Side-chain swaps in a minibinder against an actinomycete ankyrin repeat protein

The target was an ankyrin repeat domain-containing protein from Actinomycetes, or possibly one domain of it: MLAGLLWQRLNAAMENTWTPAHQAVEDEDAETLAQLLARGVDPDEVCDNMTLLTHAIDMEGDGALQSGNPLTVRTAAVLLAFGADPKLPDPDGKTPMDLALDYGHDLAAKLLQGHISE

The starting design was a 92-residue minibinder: SEKVDAIIDRLIDGAKPTIEAIKRIKTKSLRAIRILKKQNKSKEIHEALDDAAEAVLDAIAIAIFNLFLELLPKFEADLAKLAAEEAAEGGQ

The predicted pose of the binder on its target:
Amino acid sequence: MLAGLLWQRLNAAMENTWTPAHQAVEDEDAETLAQLLARGVDPDEVCDNMTLLTHAIDMEGDGALQSGNPLTVRTAAVLLAFGADPKLPDPDGKTPMDLALDYGHDLAAKLLQGHISE
Amino acid sequence: SEKVDAIIDRLIDGAKPTIEAIKRIKTKSLRAIRILKKQNKSKEIHEALDDAAEAVLDAIAIAIFNLFLELLPKFEADLAKLAAEEAAEGGQ
């Protein structure tokens, strides 16, 4: 009865509901992401404890590790082109560069450094 | 009730790091399966990957249940405290 309420609330807290822009990042759908940003979505939007840019680097780095495919920067590049802050940490204090270095994502690190120098 | 909801809110908030860790494992595991499905179009491989996804979701459910078992005695203790406080208030 009341234990069932705790169980229900705990399961609800486990649900992950990406915003449309964060879903586009997770799907590696750079075209949809660009369309959303062009319509005014904040390029620094936070969802589920990540900025769009830290999410993009997390997906690119983790995806490459799991697939063995070459690292890519497509969604990160789109975000930076639309004004995402390359230095903005997520709510846990991790910057996009911190994540790029953690994954050994050399291409993302070079891309970020180029935008930081601006 | 409002007071029961407040007890649950405090327990959930205290468990936030564990909740976030479980959510991240789920995200990374299902992402791995999704990537493999994109790389392989064989029906047999897709069936095996669907079975793997089910196994991941079952493992996540077990992790959530283990957290529930950790929180349950704290919840019961807080409910007993609330009941005692309400009995004392009713006596005034």
């Amino acid at each position: 009865m009341l234990a069932g309420l705790l169980w229900q609330r705990l399961n609800a807290a486990m649900e992950n509901t990406w915003t449309p822009a964060h879903q586009a990042v997770e799907d590696e759908d750079a075209e949809t992401l660009a369309q959303l940003l062009a319509r005014g979505v904040d390029p620094d939007e936070v969802c589920d404890n990540m900025t769009l840019l830290t999410h993009a680097i997390d997906m690119e780095g983790d995806g490459a590790l799991q697939s063995g495919n070459p690292l890519t920067v497509r969604t990160a590049a789109v975000l930076l082109a639309f004004g995402a802050d390359p230095k903005l940490p997520d709510p846990d204090g991790k910057t996009p560069m911190d994540l790029a270095l953690d994954y050994g994502h050399d291409l993302a690190a070079k891309l970020l450094q180029g935008h930081i120098s601006e | 009730s409002e007071k029961v909801d407040a007890i649950i809110d405090r327990l959930i908030d205290g468990a936030k790091p564990t909740i976030e860790a479980i959510k991240r494992i789920k995200t990374k595991s299902l992402r791995a399966i999704r990537i493999l499905k994109k790389q392989n179009k064989s029906k047999e491989i897709h069936e095996a990957l669907d079975d793997a996804a089910e196994a991941v979701l079952d493992a996540i459910a077990i992790a959530i249940f283990n957290l529930f078992l950790e929180l349950l005695p704290k919840f019961e203790a807080d409910l007993a405290k609330l009941a005692a406080e309400e009995a004392a208030e009713g006596g005034q």

The site had two faces. Target L2, A3, L6, W7, L10, A13 and M14 formed a hydrophobic strip against binder helices 1 and 2. Helix 1 continued over more polar ground, including the target's acidic E26, D48, D58 and D62. All the structures and effects described here are model predictions, untested by experiment.

The first step was E20K+Q39M, both on helix 1. Binder E20 had only grazed target N49, and Q39 had hydrogen-bonded to target N69. The variant was predicted to enhance affinity, and both swaps were kept. K20 formed a salt bridge with target D92, and M39 lay against target S67. Reversing a charge near an aspartate plausibly helped, though neither swap was tried alone.

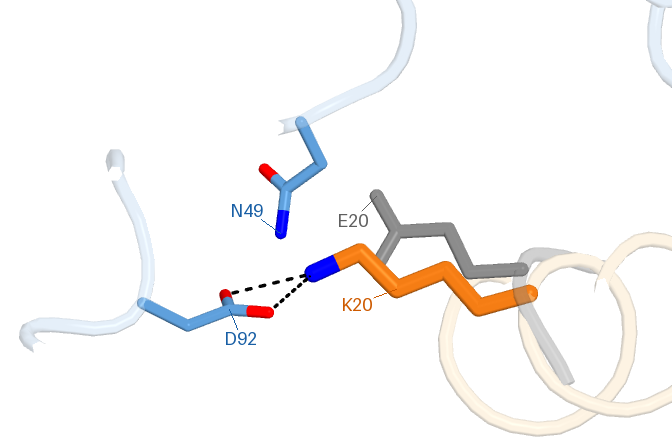
E20K beside target N49 and D92, with the old side chain gray, the new one orange and target residues blue. Dashes in these pictures mark polar contacts in a single prediction; the description keeps to bonds found in a majority of the models.

Next came I19Y+L67K. Binder I19 had rested on target L10, A13 and M14, and L67 had met the same leucine from helix 2. Under these swaps, modelled binding was far worse than for the best design so far, and they were dropped. Y19 lost target L10, while K67 still reached it. A bulky polar ring and a charge probably made a poor pair for this greasy patch.

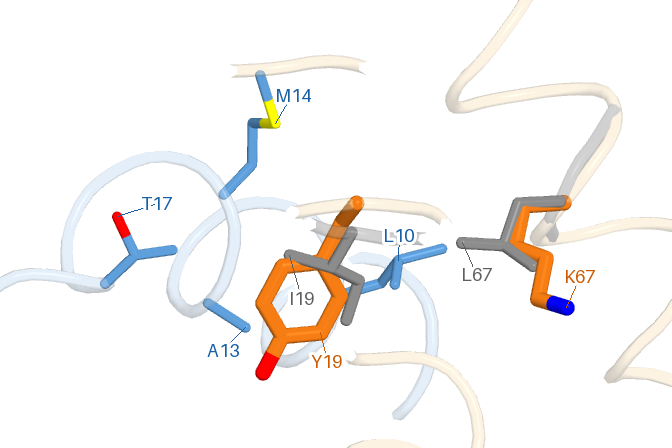
I19Y+L67K with target L10, A13, M14 and T17, the old binder laid onto the new pose.

K23G+R24F+F68G replaced the binder's salt-bridge partners for target D48 and D58, along with a ring that covered target A3, L6 and W7. The prediction placed it below the best design so far. The glycines hardly reached the target and F24 found no stable partner, so lost charge pairing and lost packing may both have counted.

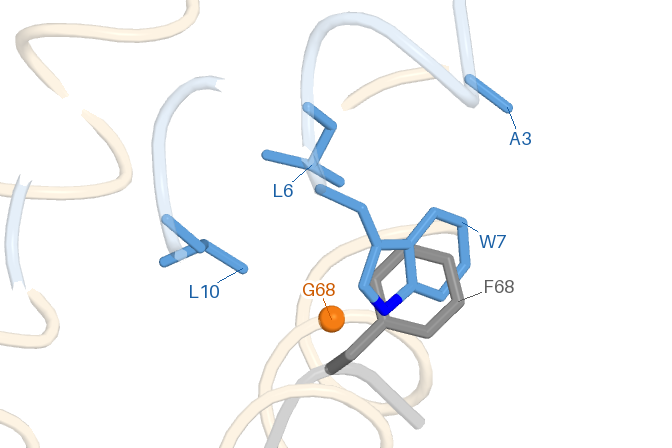
F68G with target A3, L6, W7 and L10.

F75M changed a helix 2 residue lying against target L2 and L6. With it, the binder was expected to bind about as tightly, and F75 stayed. Methionine touched both leucines, suggesting that they did not need an aromatic partner.

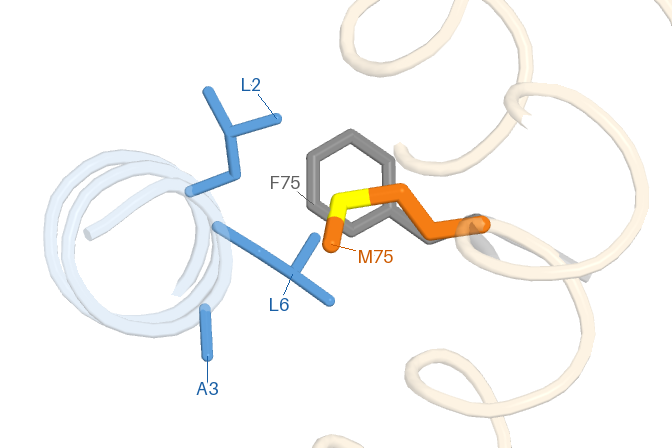
F75M with target L2, A3 and L6.

The next step was T27I+I64R+F75L. Binder T27 had hydrogen-bonded to target N16, I64 had touched target W7, L10 and M14, and F75 had sat on target L2 and L6. For this trio, the model expected binding to rise, and all three were carried forward. I27 packed against target N16 and W18, while L75 retained only target L6. R64 kept the isoleucine's partners and added a hydrogen bond to target N11. Its long stem and polar tip seemed suited to the strip's edge, but the gain could not be assigned to one swap.

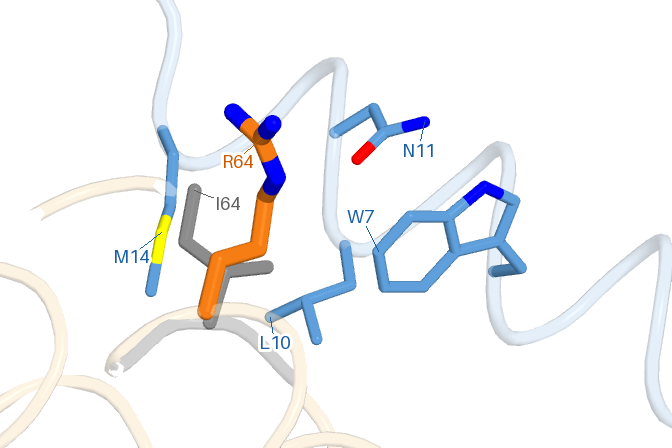
I64R with target W7, L10, N11 and M14.

K20L exchanged the binder lysine paired with target D92. Given this swap, the model expected essentially unaltered binding, and K20 remained. Leucine settled against target N49 instead. Either that packing compensated, or the salt bridge had been worth little.

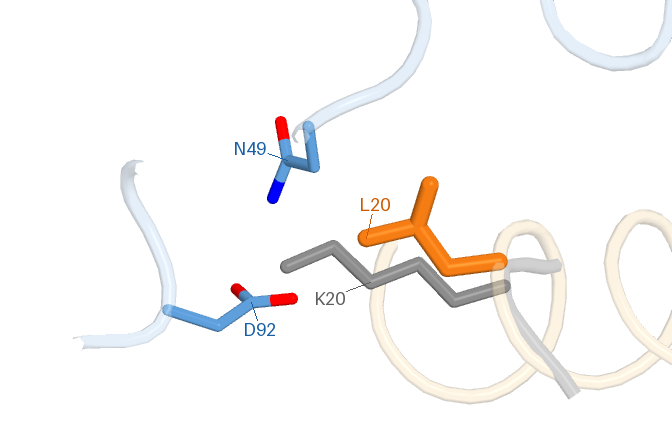
K20L with target N49 and D92.

A32G removed a helix 1 methyl group that had just brushed target Q66. The swap was predicted to enhance affinity and was kept. Glycine made the same glancing contact, so the contacts did not explain the gain.

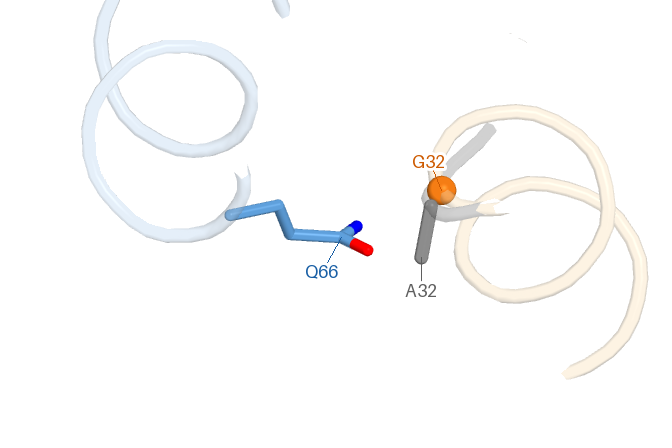
A32G with target Q66.

R24W+R34Y+R64K replaced three binder arginines, which had respectively paired with target D58, paired with target E26 and hydrogen-bonded to target N11. Under these swaps, computed binding was worse, and the arginines stayed. K64 preserved the contacts of R64, whereas W24 had no lasting contact and Y34 only skimmed target E26 and D27. The two lost salt bridges were the likelier cause, even though binder K28 picked up target D58.

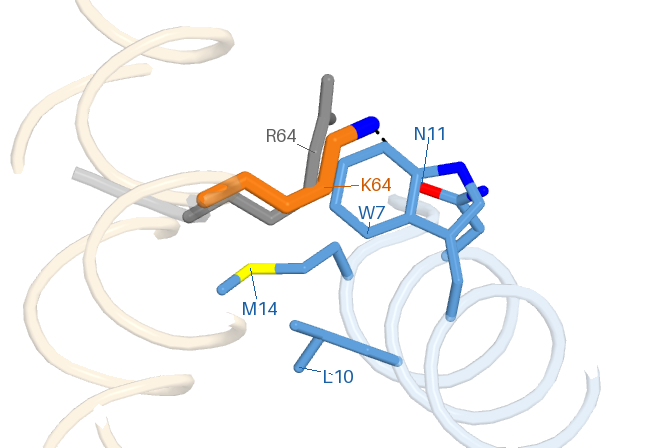
R64K with target W7, L10, N11 and M14.

Then came K23N+R34K+R64F. Binder K23 had held target D48 and the backbone of target A13 and E15, R34 had gripped target E26, and R64 had lain across the strip to target N11. The prediction put this variant far below the best design so far. N23 made only faint contacts, K34 moved its salt bridge to target D27, and F64 touched just target A13 and M14. Losing the polar contacts of K23 and R64 probably contributed.

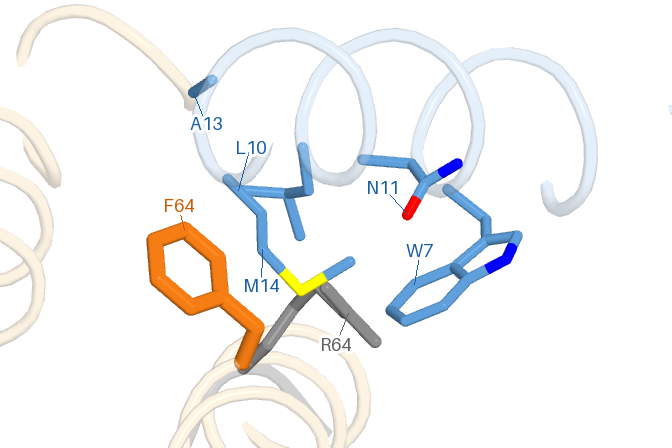
R64F with target W7, L10, N11, A13 and M14.

F68Y added a hydroxyl to the binder ring over target A3, L6 and W7. The binder was expected to hold on about as tightly, and the swap was not adopted. Tyrosine gave up target A3 but kept L6 and W7, which apparently sufficed.

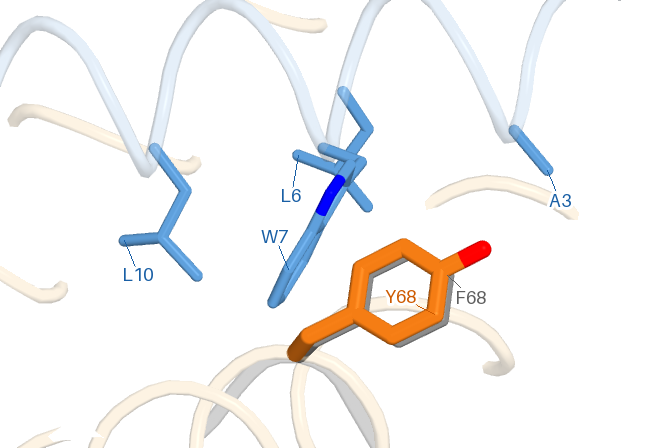
F68Y with target A3, L6, W7 and L10.

I19F+F68M altered two binder residues on the strip, one over target L10, A13 and M14, the other over target A3, L6 and W7. For this pair, the model expected binding to fall, and it was set aside. Both kept their partners, and M68 added target L10, although binder K23 lost its hydrogen bond to the backbone of target E15. Side-chain shape may have mattered, but the contacts gave no clear answer.

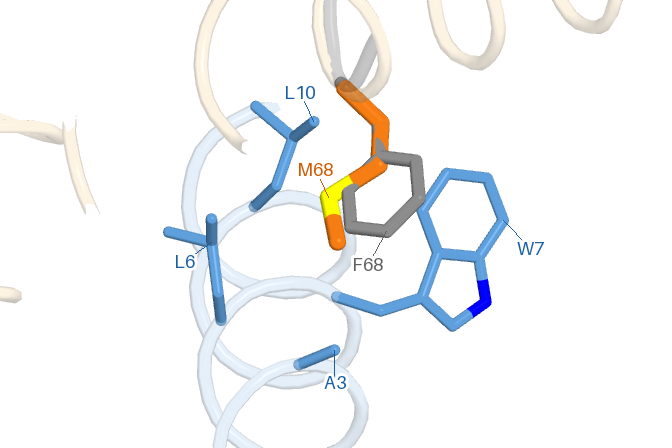
F68M with target A3, L6, W7 and L10.

In I19S+G32L+R64F, the outgoing I19 and R64 had shared target L10 and M14, while G32 had scarcely met target Q66. Given these swaps, the model expected greatly diminished binding, and none was kept. S19 retained only target M14, L32 leaned on target Q66, and F64 covered the strip without a hydrogen bond to target N11. That missing bond and the thinner packing at binder position 19 were both plausible causes.

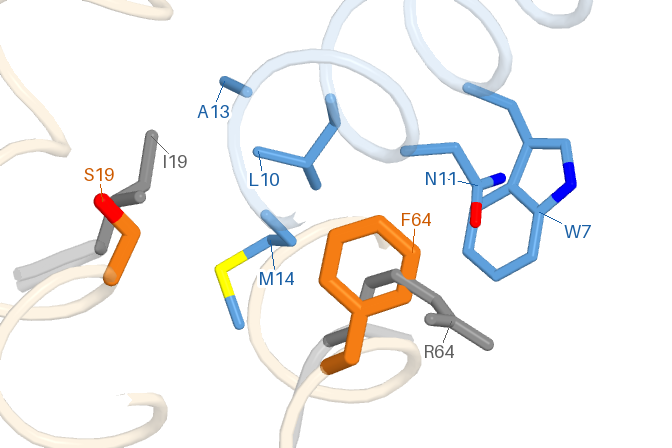
R64F and I19S with target W7, L10, N11, A13 and M14.

R34I+L67M followed. Binder R34 had engaged both the side chain and backbone of target E26, and L67 had touched target L10. The variant was predicted to lower affinity sharply and was discarded. M67 still met that leucine, but I34 had no steady partner, pointing to the lost arginine as the more likely cause.

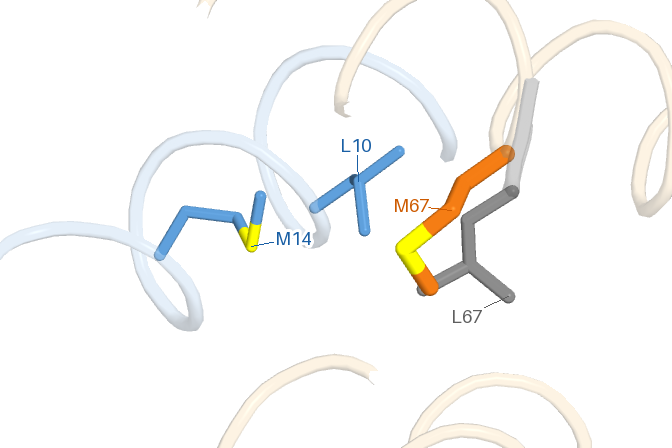
L67M with target L10 and M14.

F65S took away a helix 2 ring that had rested on target W7. Under this swap, predicted binding was practically unaffected, and F65 was retained. Serine hardly reached the tryptophan, but binder R64 and F68 still covered it, perhaps making the ring dispensable.

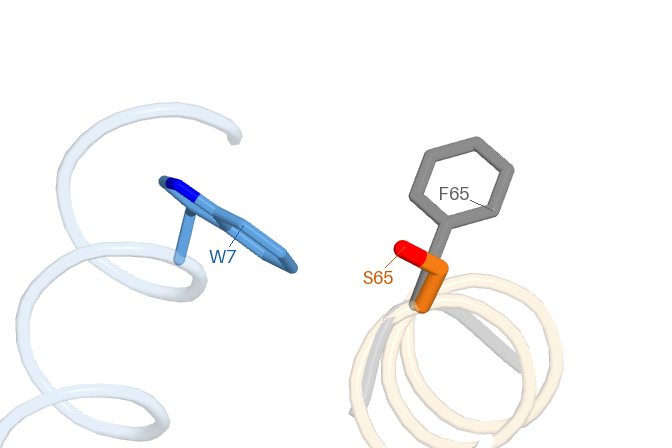
F65S with target W7.

R31M replaced a helix 1 arginine that had bridged target E26, D58 and D62 and lain against target M59. The model placed it far below the best design so far. The pose shifted, M31 came to rest on target D58 and L99, and binder R24 switched from target D58 to D92. A neutral side chain could not pair with the acidic cluster, so the arginine had probably been holding the helix in register.

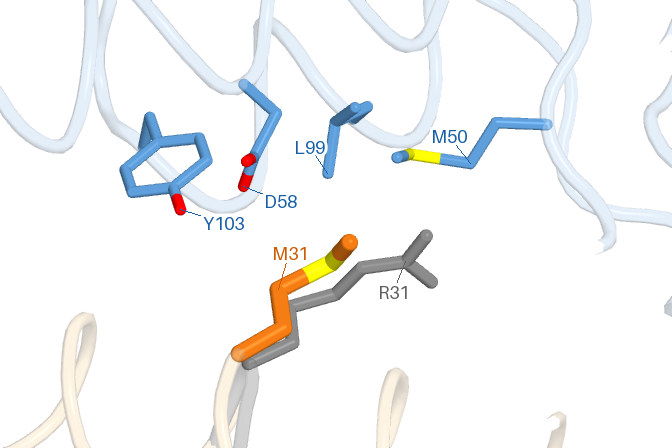
R31M with target M50, D58, L99 and Y103, the old binder laid onto the new pose.

V4A shortened a residue near the start of helix 1 that had touched target L2. With it, the binder was expected to bind roughly as tightly, and V4 stayed. Alanine still reached the leucine, so the extra bulk seemed to matter little.

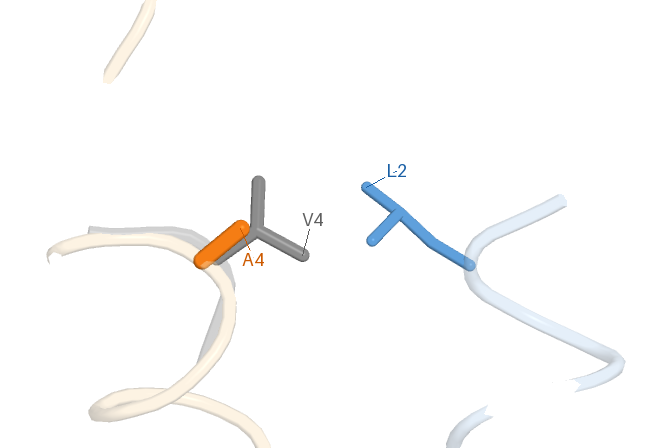
V4A with target L2.

The best design overall carried E20K+T27I+A32G+Q39M+I64R+F75L and was predicted to bind far better than the start, through a confidently modelled interface: SEKVDAIIDRLIDGAKPTIKAIKRIKIKSLRGIRILKKMNKSKEIHEALDDAAEAVLDAIAIARFNLFLELLPKLEADLAKLAAEEAAEGGQ

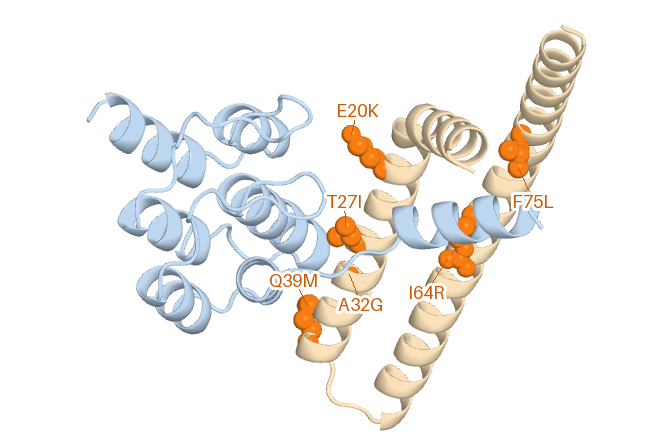
The final complex, with the target pale blue, the binder pale orange and the side chains that differ from the start as orange spheres.

Against this target, the predictions favored long, positive side chains along binder helix 1, facing the acids. The clearest case was R31, amid target E26, D58 and D62. Binder K23, R24 and R34 pointed the same way, though only through combined swaps, while the charge on K20 was optional.

On the hydrophobic strip, they favored binder I19, L67 and an aromatic ring at 68, with arginine at 64 reaching target N11. Glycine was preferred to alanine at binder position 32, and nonpolar I27 and M39 arrived in favorable combinations. Positions 4, 65 and 75 tolerated smaller side chains. Above all, the predictions argued against neutralizing R31. Less directly, they disfavored uncharged residues at 23, 24 and 34, a ring or serine at 19, and phenylalanine at 64.